# Minibinder mutations against ribosomal protein bS6

The target is small ribosomal subunit protein bS6 from Candidatus Omnitrophota.

Target sequence: MKKYEAMFIVRPDLKEEDKNAVLKGIKDQVVKHQGTVTQDQVWAERRKLAYDLFPIGGGTRYKEGLYYLVNFDVDPLVVNTLKSAYGLNENILRYIILKIDEKKAA

Starting binder sequence: NSNGSSSFIRNQIESAYNEIKAEDPGLSEAGVREKIRSYLLENLVGSGDDDEEDREQDEIAVDLLLDFIFEEMEKEQ

Predicted complex (target, then binder):
């Protein structure tokens, strides 16, 4: 098990229920692969982007995004599977996953 | 951490910023950002397949992340 932090930029034009479902779905992917979500937070509900985004699979151009952050523990072998699942999610505009190196926290 | 939300990404970016400025105080903000950008891209968890489209999407995400974090850091100064 290793520690990761991921940032997601989610389409900002979802109704509250649909937004909550997308965010839950992000966390559910971690749990589905025997991981543990240790923390999550919305960094920004609707932040103006430095430049317009097209969804990974194409579609509507977005000028704003919802920034969502998730901390989780998973087997490193699972991370590629998580990335694949997130890449297929049409509501996730962009995402990155960083491994947390506890060696230099400060 | 004290801002009501903790983030390892934010902390890593701030730490890297401070380290780079300490090592090279004359480096421009753009230069510091570029070094941090390279650091983040090297630390992203890859799928093991570095196809050009995935790489471009990672770079876009990192740029948007840095744009956000640097703007937040400016607000706090």
């Amino acid at each position: 098990m290793k520690k990761y932090e991921a940032m997601f930029i989610v389409r900002p034009d979802l109704k509250e229920e649909d937004k909550n479902a997308v965010l839950k779905g992000i966390k559910d992917q971690v749990v589905k692969h025997q991981g543990t979500v240790t923390q999550d937070q919305v960094w920004a509900e609707r932040r103006k982007l430095a430049y317009d985004l097209f969804p990974i699979g194409g579609g509507t151009r977005y000028k704003e995004g919802l920034y969502y952050l998730v901390n989780f523990d998973v087997d490193p072998l699972v991370v590629n599977t998580l990335k694949s699942a997130y890449g297929l999610n049409e509501n996730i505009l962009r995402y990155i996953i960083l491994k947390i190196d506890e060696k230099k926290a400060a | 951490n004290s801002n009501g939300s903790s983030s390892f990404i934010r902390n890593q970016i701030e730490s890297a910023y401070n380290e780079i400025k300490a090592e090279d105080p004359g480096l421009s903000e753009a230069g510091v950002r570029e070094k941090i950008r390279s650091y983040l891209l090297e630390n992203l968890v890859g799928s093991g397949d570095d196809d050009e489209e995935d790489r471009e999407q990672d770079e876009i995400a990192v740029d948007l992340l840095l744009d956000f974090i640097f703007e937040e850091m400016e607000k706090e100064q």

Every structure and binding outcome here is a prediction, with no affinity measurement behind it.

## The binder's amino terminus and helix 3

Design 1. Binder Ser2, in the opening loop, and Glu74, late in helix 3, make no lasting contact with the target. What follows from p.Ser2Pro with p.Glu74Asp?

Result: The pair is favored by the calculation over the starting binder and becomes the incumbent, the design against which new ones are built and judged. Neither new residue engages the target steadily, so contacts do not explain the gain.

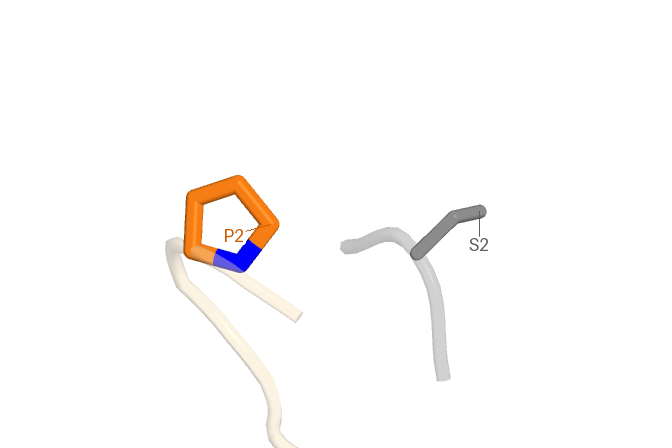
The p.Ser2Pro site, with the old binder overlaid on the new pose, the old side chain gray and the new one orange; target residues, blue in these close-ups, are too distant to appear. In every panel, a dashed line is a polar contact in that particular model; only those that persist from model to model count as bonds in the text.

Design 2. In binder helix 3, Ala61 grazes target Met7, Arg94, Tyr95 and Ile96, while Phe68 lies against target Trp43, Arg47 and Tyr67. How do p.Ala61Asp and p.Phe68Val fare together?

Result: They are predicted to be severely damaging. Val68 keeps the same partners and Asp61 meets target Ile96, but binder Gln57 loses target Ile56 and binder Leu64 loses target Ala50. A carboxylate beside a hydrophobic side chain may be costly, as may the loss of an aromatic ring; their shares cannot be separated.

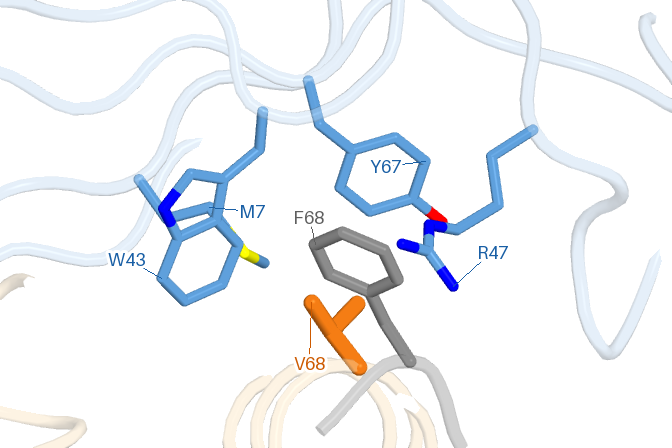
The p.Phe68Val site with target Met7, Trp43, Arg47 and Tyr67.

Design 3. Binder Ser7, in the opening loop, and Ile69, in helix 3, both rest on target Trp43. What do p.Ser7Pro and p.Ile69Asn do?

Result: The design underperforms the incumbent in silico. Both residues still touch Trp43, Pro7 also reaches target Leu69, and binder Asp58 gains a salt bridge to target Lys83. Polar asparagine may suit the indole less well than isoleucine, or proline may constrain the loop awkwardly.

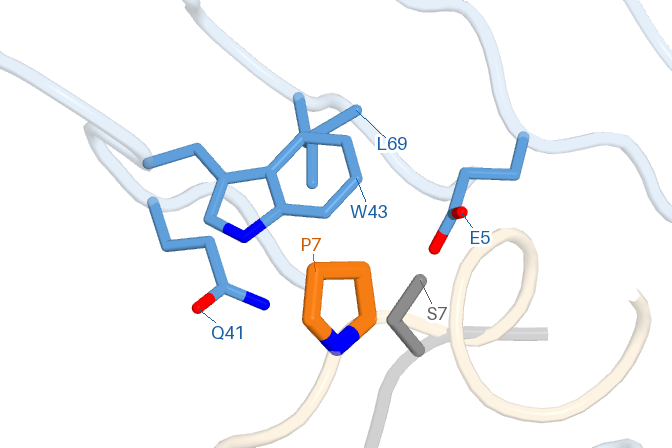
The p.Ser7Pro site with target Glu5, Gln41, Trp43 and Leu69.

Design 4. Binder Ala61 only brushes target Met7 and the strand from Arg94 to Ile96. What is the effect of p.Ala61Leu alone?

Result: This is expected to be a much weaker binder. Leu61 presses on target Arg94, while binder Gln57 loses target Ile56 and binder Phe8 loses its packing against target Glu5. The same losses accompany Asp61, suggesting that the space is tight and a larger side chain shifts the binder.

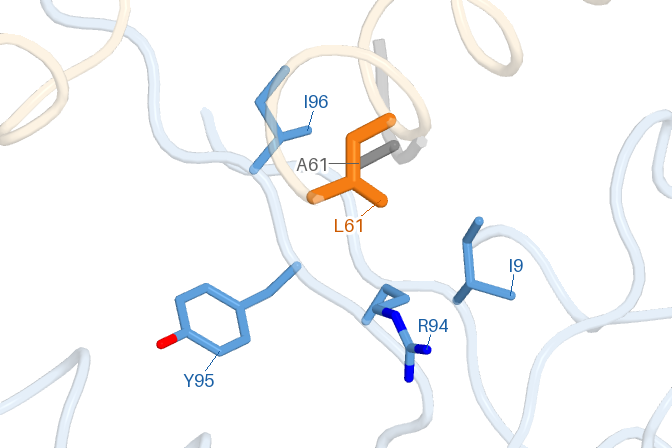
The p.Ala61Leu site with target Ile9, Arg94, Tyr95 and Ile96.

Design 5. Binder Phe68 contacts target Trp43, Arg47 and Tyr67, and binder Glu71, a helical turn later, forms a salt bridge with that arginine. How does p.Phe68Val combine with p.Glu71Arg?

Result: The combination is computed to be unfavorable. Val68 lets go of Trp43, and Arg71 hydrogen-bonds to the backbone of target Lys48. Target Arg47 loses its salt bridges to binder positions 67 and 71, pairing with binder Glu72 instead. Reduced aromatic packing is a plausible cause, although the charge reversal is not separated from it here.

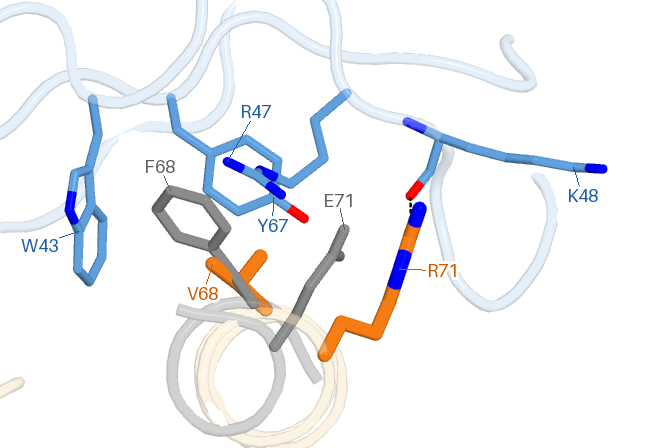
The p.Phe68Val and p.Glu71Arg sites with target Trp43, Arg47, Lys48 and Tyr67.

## The target's sheet and its neighboring loops

Design 6. Binder Ile9, in helix 1, sits against target Glu5 and Leu98 and makes a backbone hydrogen bond to Glu5. What does p.Ile9Phe change?

Result: The mutation is predicted to be tolerated, with no clear gain, and the incumbent stays. Phe9 retains those interactions and extends to target Ala6, Met7, Leu69 and Ile96. This largely hydrophobic patch apparently has room for a ring, but broader contact does not by itself improve the prediction.

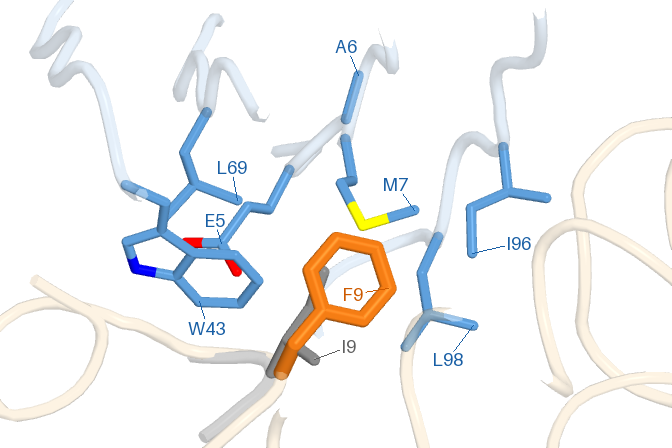
The p.Ile9Phe site with target Glu5, Ala6, Met7, Trp43, Leu69, Ile96 and Leu98.

Design 7. Binder Asp58, in helix 3, lightly touches target Tyr95 and Ile96. Does p.Asp58His matter?

Result: It is computed to be about neutral and is not kept. His58 only skims those residues and target Lys83. Binder Asp54 gains a salt bridge to Lys83, and binder Gln57 engages target Tyr95, without net benefit. Position 58 seems peripheral.

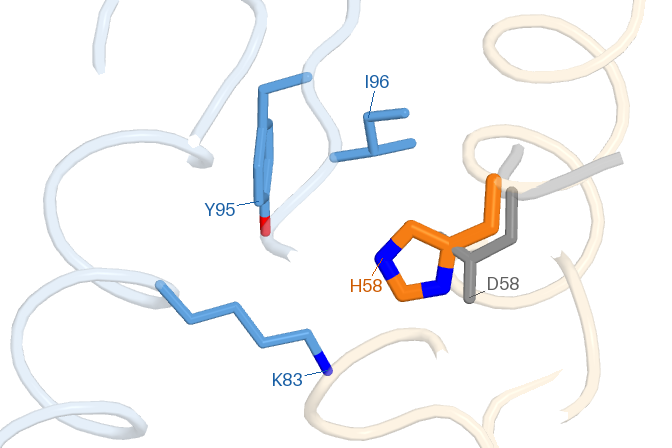
The p.Asp58His site with target Lys83, Tyr95 and Ile96.

Design 8. Binder Leu64, in helix 3, nestles among target Ile9, Leu49, Ala50, Tyr51 and Leu53, and binder Phe68 meets target Trp43, Arg47 and Tyr67. What comes of p.Leu64Tyr with p.Phe68Ile?

Result: The pair is disfavored by the calculation. Tyr64 hydrogen-bonds to the target Tyr51 backbone but loses Ala50, while Ile68 keeps its predecessor's neighbors. Farther off, binder Val45 loses its packing on target Ile97. Tyrosine may be too long, or isoleucine a poor substitute for a flat ring. Every design lacking Phe68 falls behind, though each carries a second mutation.

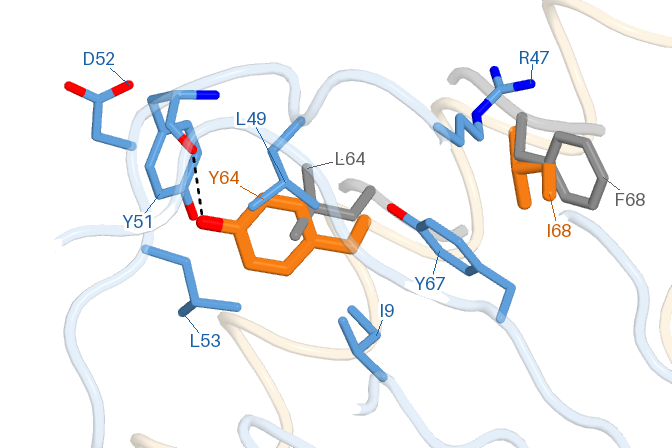
The p.Leu64Tyr and p.Phe68Ile sites with target Ile9, Arg47, Leu49, Tyr51, Leu53 and Tyr67.

Design 9. Binder Ile9 lies on target Glu5 and Leu98, and binder Leu64 spans target Ile9 and the loop from Leu49 to Leu53. What happens with p.Ile9Arg and p.Leu64Val?

Result: The design underperforms by a wide margin in silico. Arg9 forms a salt bridge with target Glu5 and touches target Leu69, but gives up the backbone hydrogen bond and Leu98. Val64 touches target Ile9 and Tyr67 and no longer reaches the loop. The new ion pair probably cannot repay the hydrophobic packing lost at the two sites.

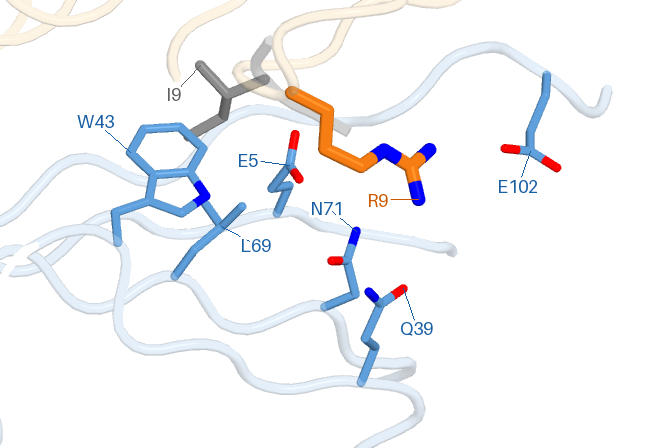
The p.Ile9Arg site, with the old binder overlaid on the new pose, near target Glu5, Gln39, Trp43 and Leu69.

Design 10. Binder Val45, in the loop after helix 2, contacts target Tyr4, Val79, Ile97 and Leu98, with backbone hydrogen bonds to Lys83 and Ile97. Binder Glu71 pairs with target Arg47. What is the outcome of p.Val45Asp with p.Glu71Arg?

Result: The pair is predicted to be tolerated, about level with the incumbent, which stays. Asp45 keeps only Tyr4 and the Lys83 bond, and Arg47 loses its salt bridges to binder positions 67 and 71. New hydrogen bonds from binder Gln57 and Asp63 to target Tyr95 and Tyr51, respectively, may compensate. The tolerance of Arg71 here points toward Val68 as the liability in design 5.

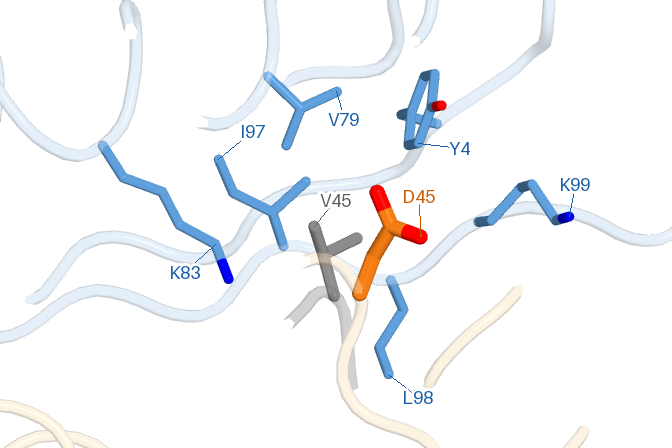
The p.Val45Asp site with target Tyr4, Val79, Lys83, Ile97, Leu98 and Lys99.

Design 11. Binder Gly4, in the opening loop, has no persistent target partner. What does p.Gly4Ile bring?

Result: The calculation is essentially indifferent, and Gly4 stays. Ile4 finds no steady partner either, so its hydrophobic surface presumably goes unused.

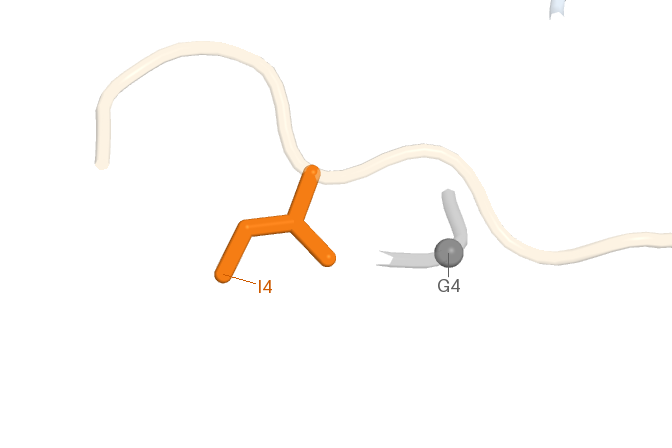
The p.Gly4Ile site, with the old binder overlaid on the new pose and no target residue near enough to draw.

## Around target Glu5 and Leu98

Design 12. Binder Ile9 contacts target Glu5 and Leu98, while binder Gln57, in helix 3, leans on target Ile56. How does p.Ile9Phe fare alongside p.Gln57Asn?

Result: The pair is predicted to be advantageous, and both mutations enter the incumbent. Phe9 again adds target Ala6, Met7, Leu69 and Ile96. The shorter Asn57 keeps Ile56 and adds target Arg94, although binder Val45 loses its hydrogen bond to target Lys83. Since Phe9 alone is neutral, the gain seems to need Asn57, either by itself or in concert with the ring.

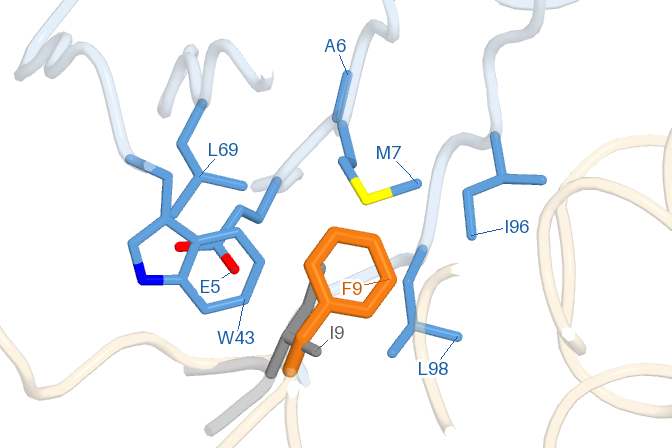
The p.Ile9Phe site with target Glu5, Ala6, Met7, Trp43, Leu69, Ile96 and Leu98.

Design 13. Binder Leu40, in helix 2, makes only glancing contact with target Leu98. What about p.Leu40Thr?

Result: A weaker binder is expected. Thr40 grazes Leu98 in the same way, and binder Ala61 gains contact with target Ile96, so the interface offers little explanation. Threonine, β-branched and more polar, may support the binder's own helix and core less well.

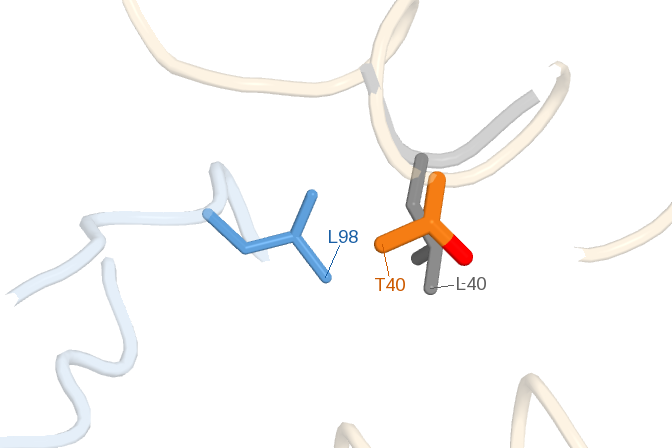
The p.Leu40Thr site with target Leu98.

Design 14. In helix 1, binder Phe8 touches target Glu5, Leu98, Lys99 and Ile100, and binder Phe9 covers target Glu5, Ala6, Met7, Leu69, Ile96 and Leu98. What results from p.Phe8Tyr with the reversion p.Phe9Ile?

Result: The design performs about as well as the incumbent in silico and is not kept. Tyr8 gains a hydrogen bond to the target Asp101 backbone but leaves Leu98 and Lys99. Ile9 covers just target Glu5, Trp43 and Leu98. Both retain their backbone bonds to Glu5, and a gain at one position may offset a loss at the other.

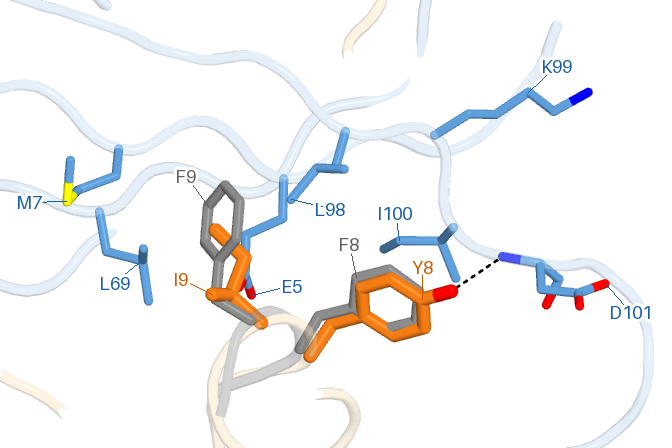
The p.Phe8Tyr and p.Phe9Ile sites with target Glu5, Met7, Leu69, Leu98, Lys99, Ile100 and Asp101.

Design 15. Binder Phe9 spreads across the target's sheet around Met7 and Leu98, and binder Leu64 now contacts target Ile9, Leu49 and Leu53. How are p.Phe9Leu and p.Leu64Ala received?

Result: They are computed to be unfavorable. Leu9 keeps only target Glu5 and Leu98, Ala64 touches only target Tyr67, and binder Asn57 loses target Ile56. Isoleucine at position 9 makes similarly limited contacts at little apparent cost, so the space left at 64 is the likelier cause, though it is not tested alone.

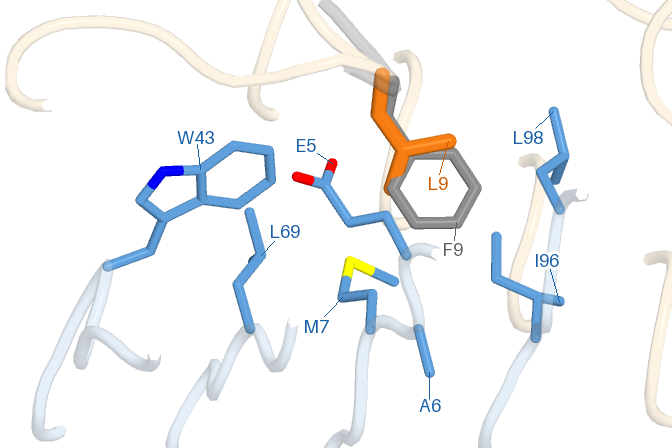
The p.Phe9Leu site with target Glu5, Ala6, Met7, Trp43, Leu69, Ile96 and Leu98.

## The target's Tyr51 loop and the edges of the sheet

Design 16. Binder Leu64 offers a purely hydrophobic side chain to target Ile9, Leu49 and Leu53. What does p.Leu64His do?

Result: It outperforms the incumbent in silico and is carried forward. His64 keeps those neighbors, adds target Ala50 and Tyr51, and hydrogen-bonds to the backbone of both. Imidazole seems to fill the site while satisfying the loop's exposed peptide groups. Valine and alanine fall short of this loop, and the bulkier tyrosine bonds to Tyr51 but not Ala50.

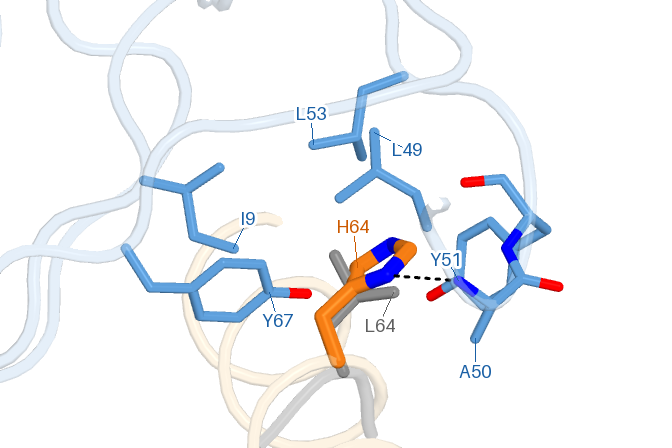
The p.Leu64His site with target Ile9, Leu49, Ala50, Tyr51, Leu53 and Tyr67.

Design 17. Binder Leu44, in the loop after helix 2, rests on target Ile96, and binder Ile60, in helix 3, meets target Tyr51, Leu53 and Arg94. What follows from p.Leu44Met with p.Ile60Tyr?

Result: The pair is strongly disfavored by the calculation. Met44 adds target Leu98 and Tyr60 keeps the same partners, while binder Ala61 loses target Arg94 and binder Ser7 loses a hydrogen bond to target Glu5. These modest changes hardly explain so large a drop. Tyrosine may crowd helix 3 against the target, but methionine could also contribute.

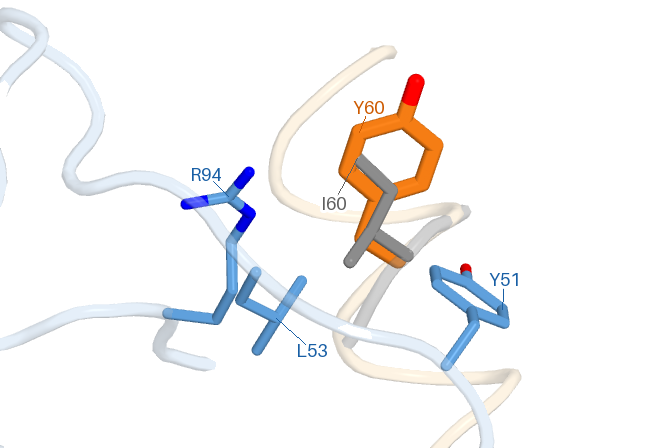
The p.Ile60Tyr site with target Tyr51, Leu53 and Arg94.

Design 18. In helix 3, binder Asp63 touches and hydrogen-bonds to target Tyr51, and binder Leu65 lies on target Met7 and Trp43. What is the effect of p.Asp63Glu with p.Leu65Asn?

Result: This is expected to be a far weaker binder, and its placement on the target is too uncertain for new contacts to be read. Putting a polar amide against methionine and tryptophan is the more drastic change and a plausible cause, though the longer acid may also disturb the Tyr51 bond.

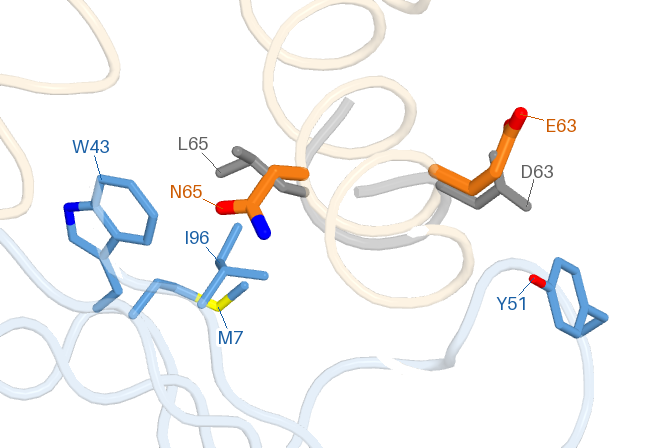
The p.Asp63Glu and p.Leu65Asn sites, with the variant overlaid on the earlier pose, beside target Met7, Trp43, Tyr51 and Ile96.

Design 19. Binder Phe8 contacts target Glu5, Leu98 and Ile100, with a backbone hydrogen bond to Glu5. How does p.Phe8Tyr fare alone?

Result: It is computed to be favorable and joins the incumbent. Tyr8 preserves those interactions and adds a hydrogen bond to the target Asp101 backbone, probably through its hydroxyl, while binder Ser7 loses its bond to Glu5. Unlike in design 14, Phe9 and His64 are present and the ring stays on Leu98, which may let the added bond pay off.

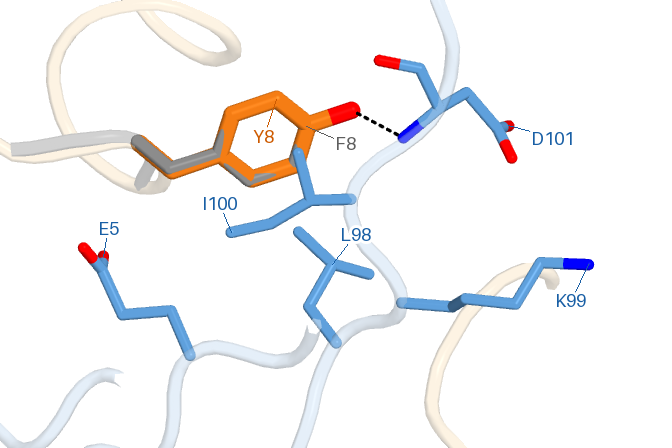
The p.Phe8Tyr site with target Glu5, Leu98, Lys99, Ile100 and Asp101.

## What the target wants from a binder

Design 19 is the best overall, carrying p.Ser2Pro, p.Phe8Tyr, p.Ile9Phe, p.Gln57Asn, p.Leu64His and p.Glu74Asp. It is expected to be a much stronger binder than the starting design, with a confidently modelled interface.

Final binder sequence: NPNGSSSYFRNQIESAYNEIKAEDPGLSEAGVREKIRSYLLENLVGSGDDDEEDRENDEIAVDHLLDFIFEEMDKEQ

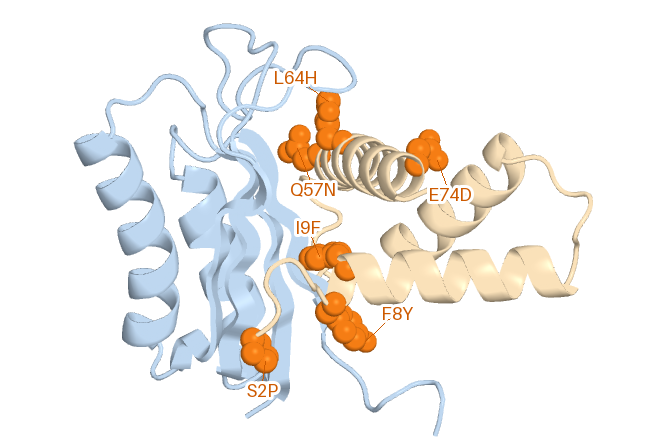
The whole final complex, with the target pale blue, the binder pale orange and side chains that differ from the start shown as orange spheres.

The predictions favor rings that both pack and hydrogen-bond to the target's backbone: binder Tyr8 beside target Asp101, and binder His64 beside target Ala50 and Tyr51. Binder position 9 suits a hydrophobic residue over target Leu98, with phenylalanine covering more of the sheet.

Along binder helix 3, they favor a small Ala61 and, on evidence from paired mutations, Asn57, an aliphatic Ile60, and hydrophobic Leu65, Phe68 and Ile69 around target Trp43. Binder Leu40 is worth keeping despite its slight contact. Binder Val45 and the salt bridges to target Arg47 appear more negotiable, as do binder positions 4 and 58.

The predictions disfavor enlarging binder position 61. Less certainly, because these mutations come in pairs, they argue against shrinking 64 or 68, tyrosine at 60 or 64, arginine at 9, and polar residues facing target Trp43.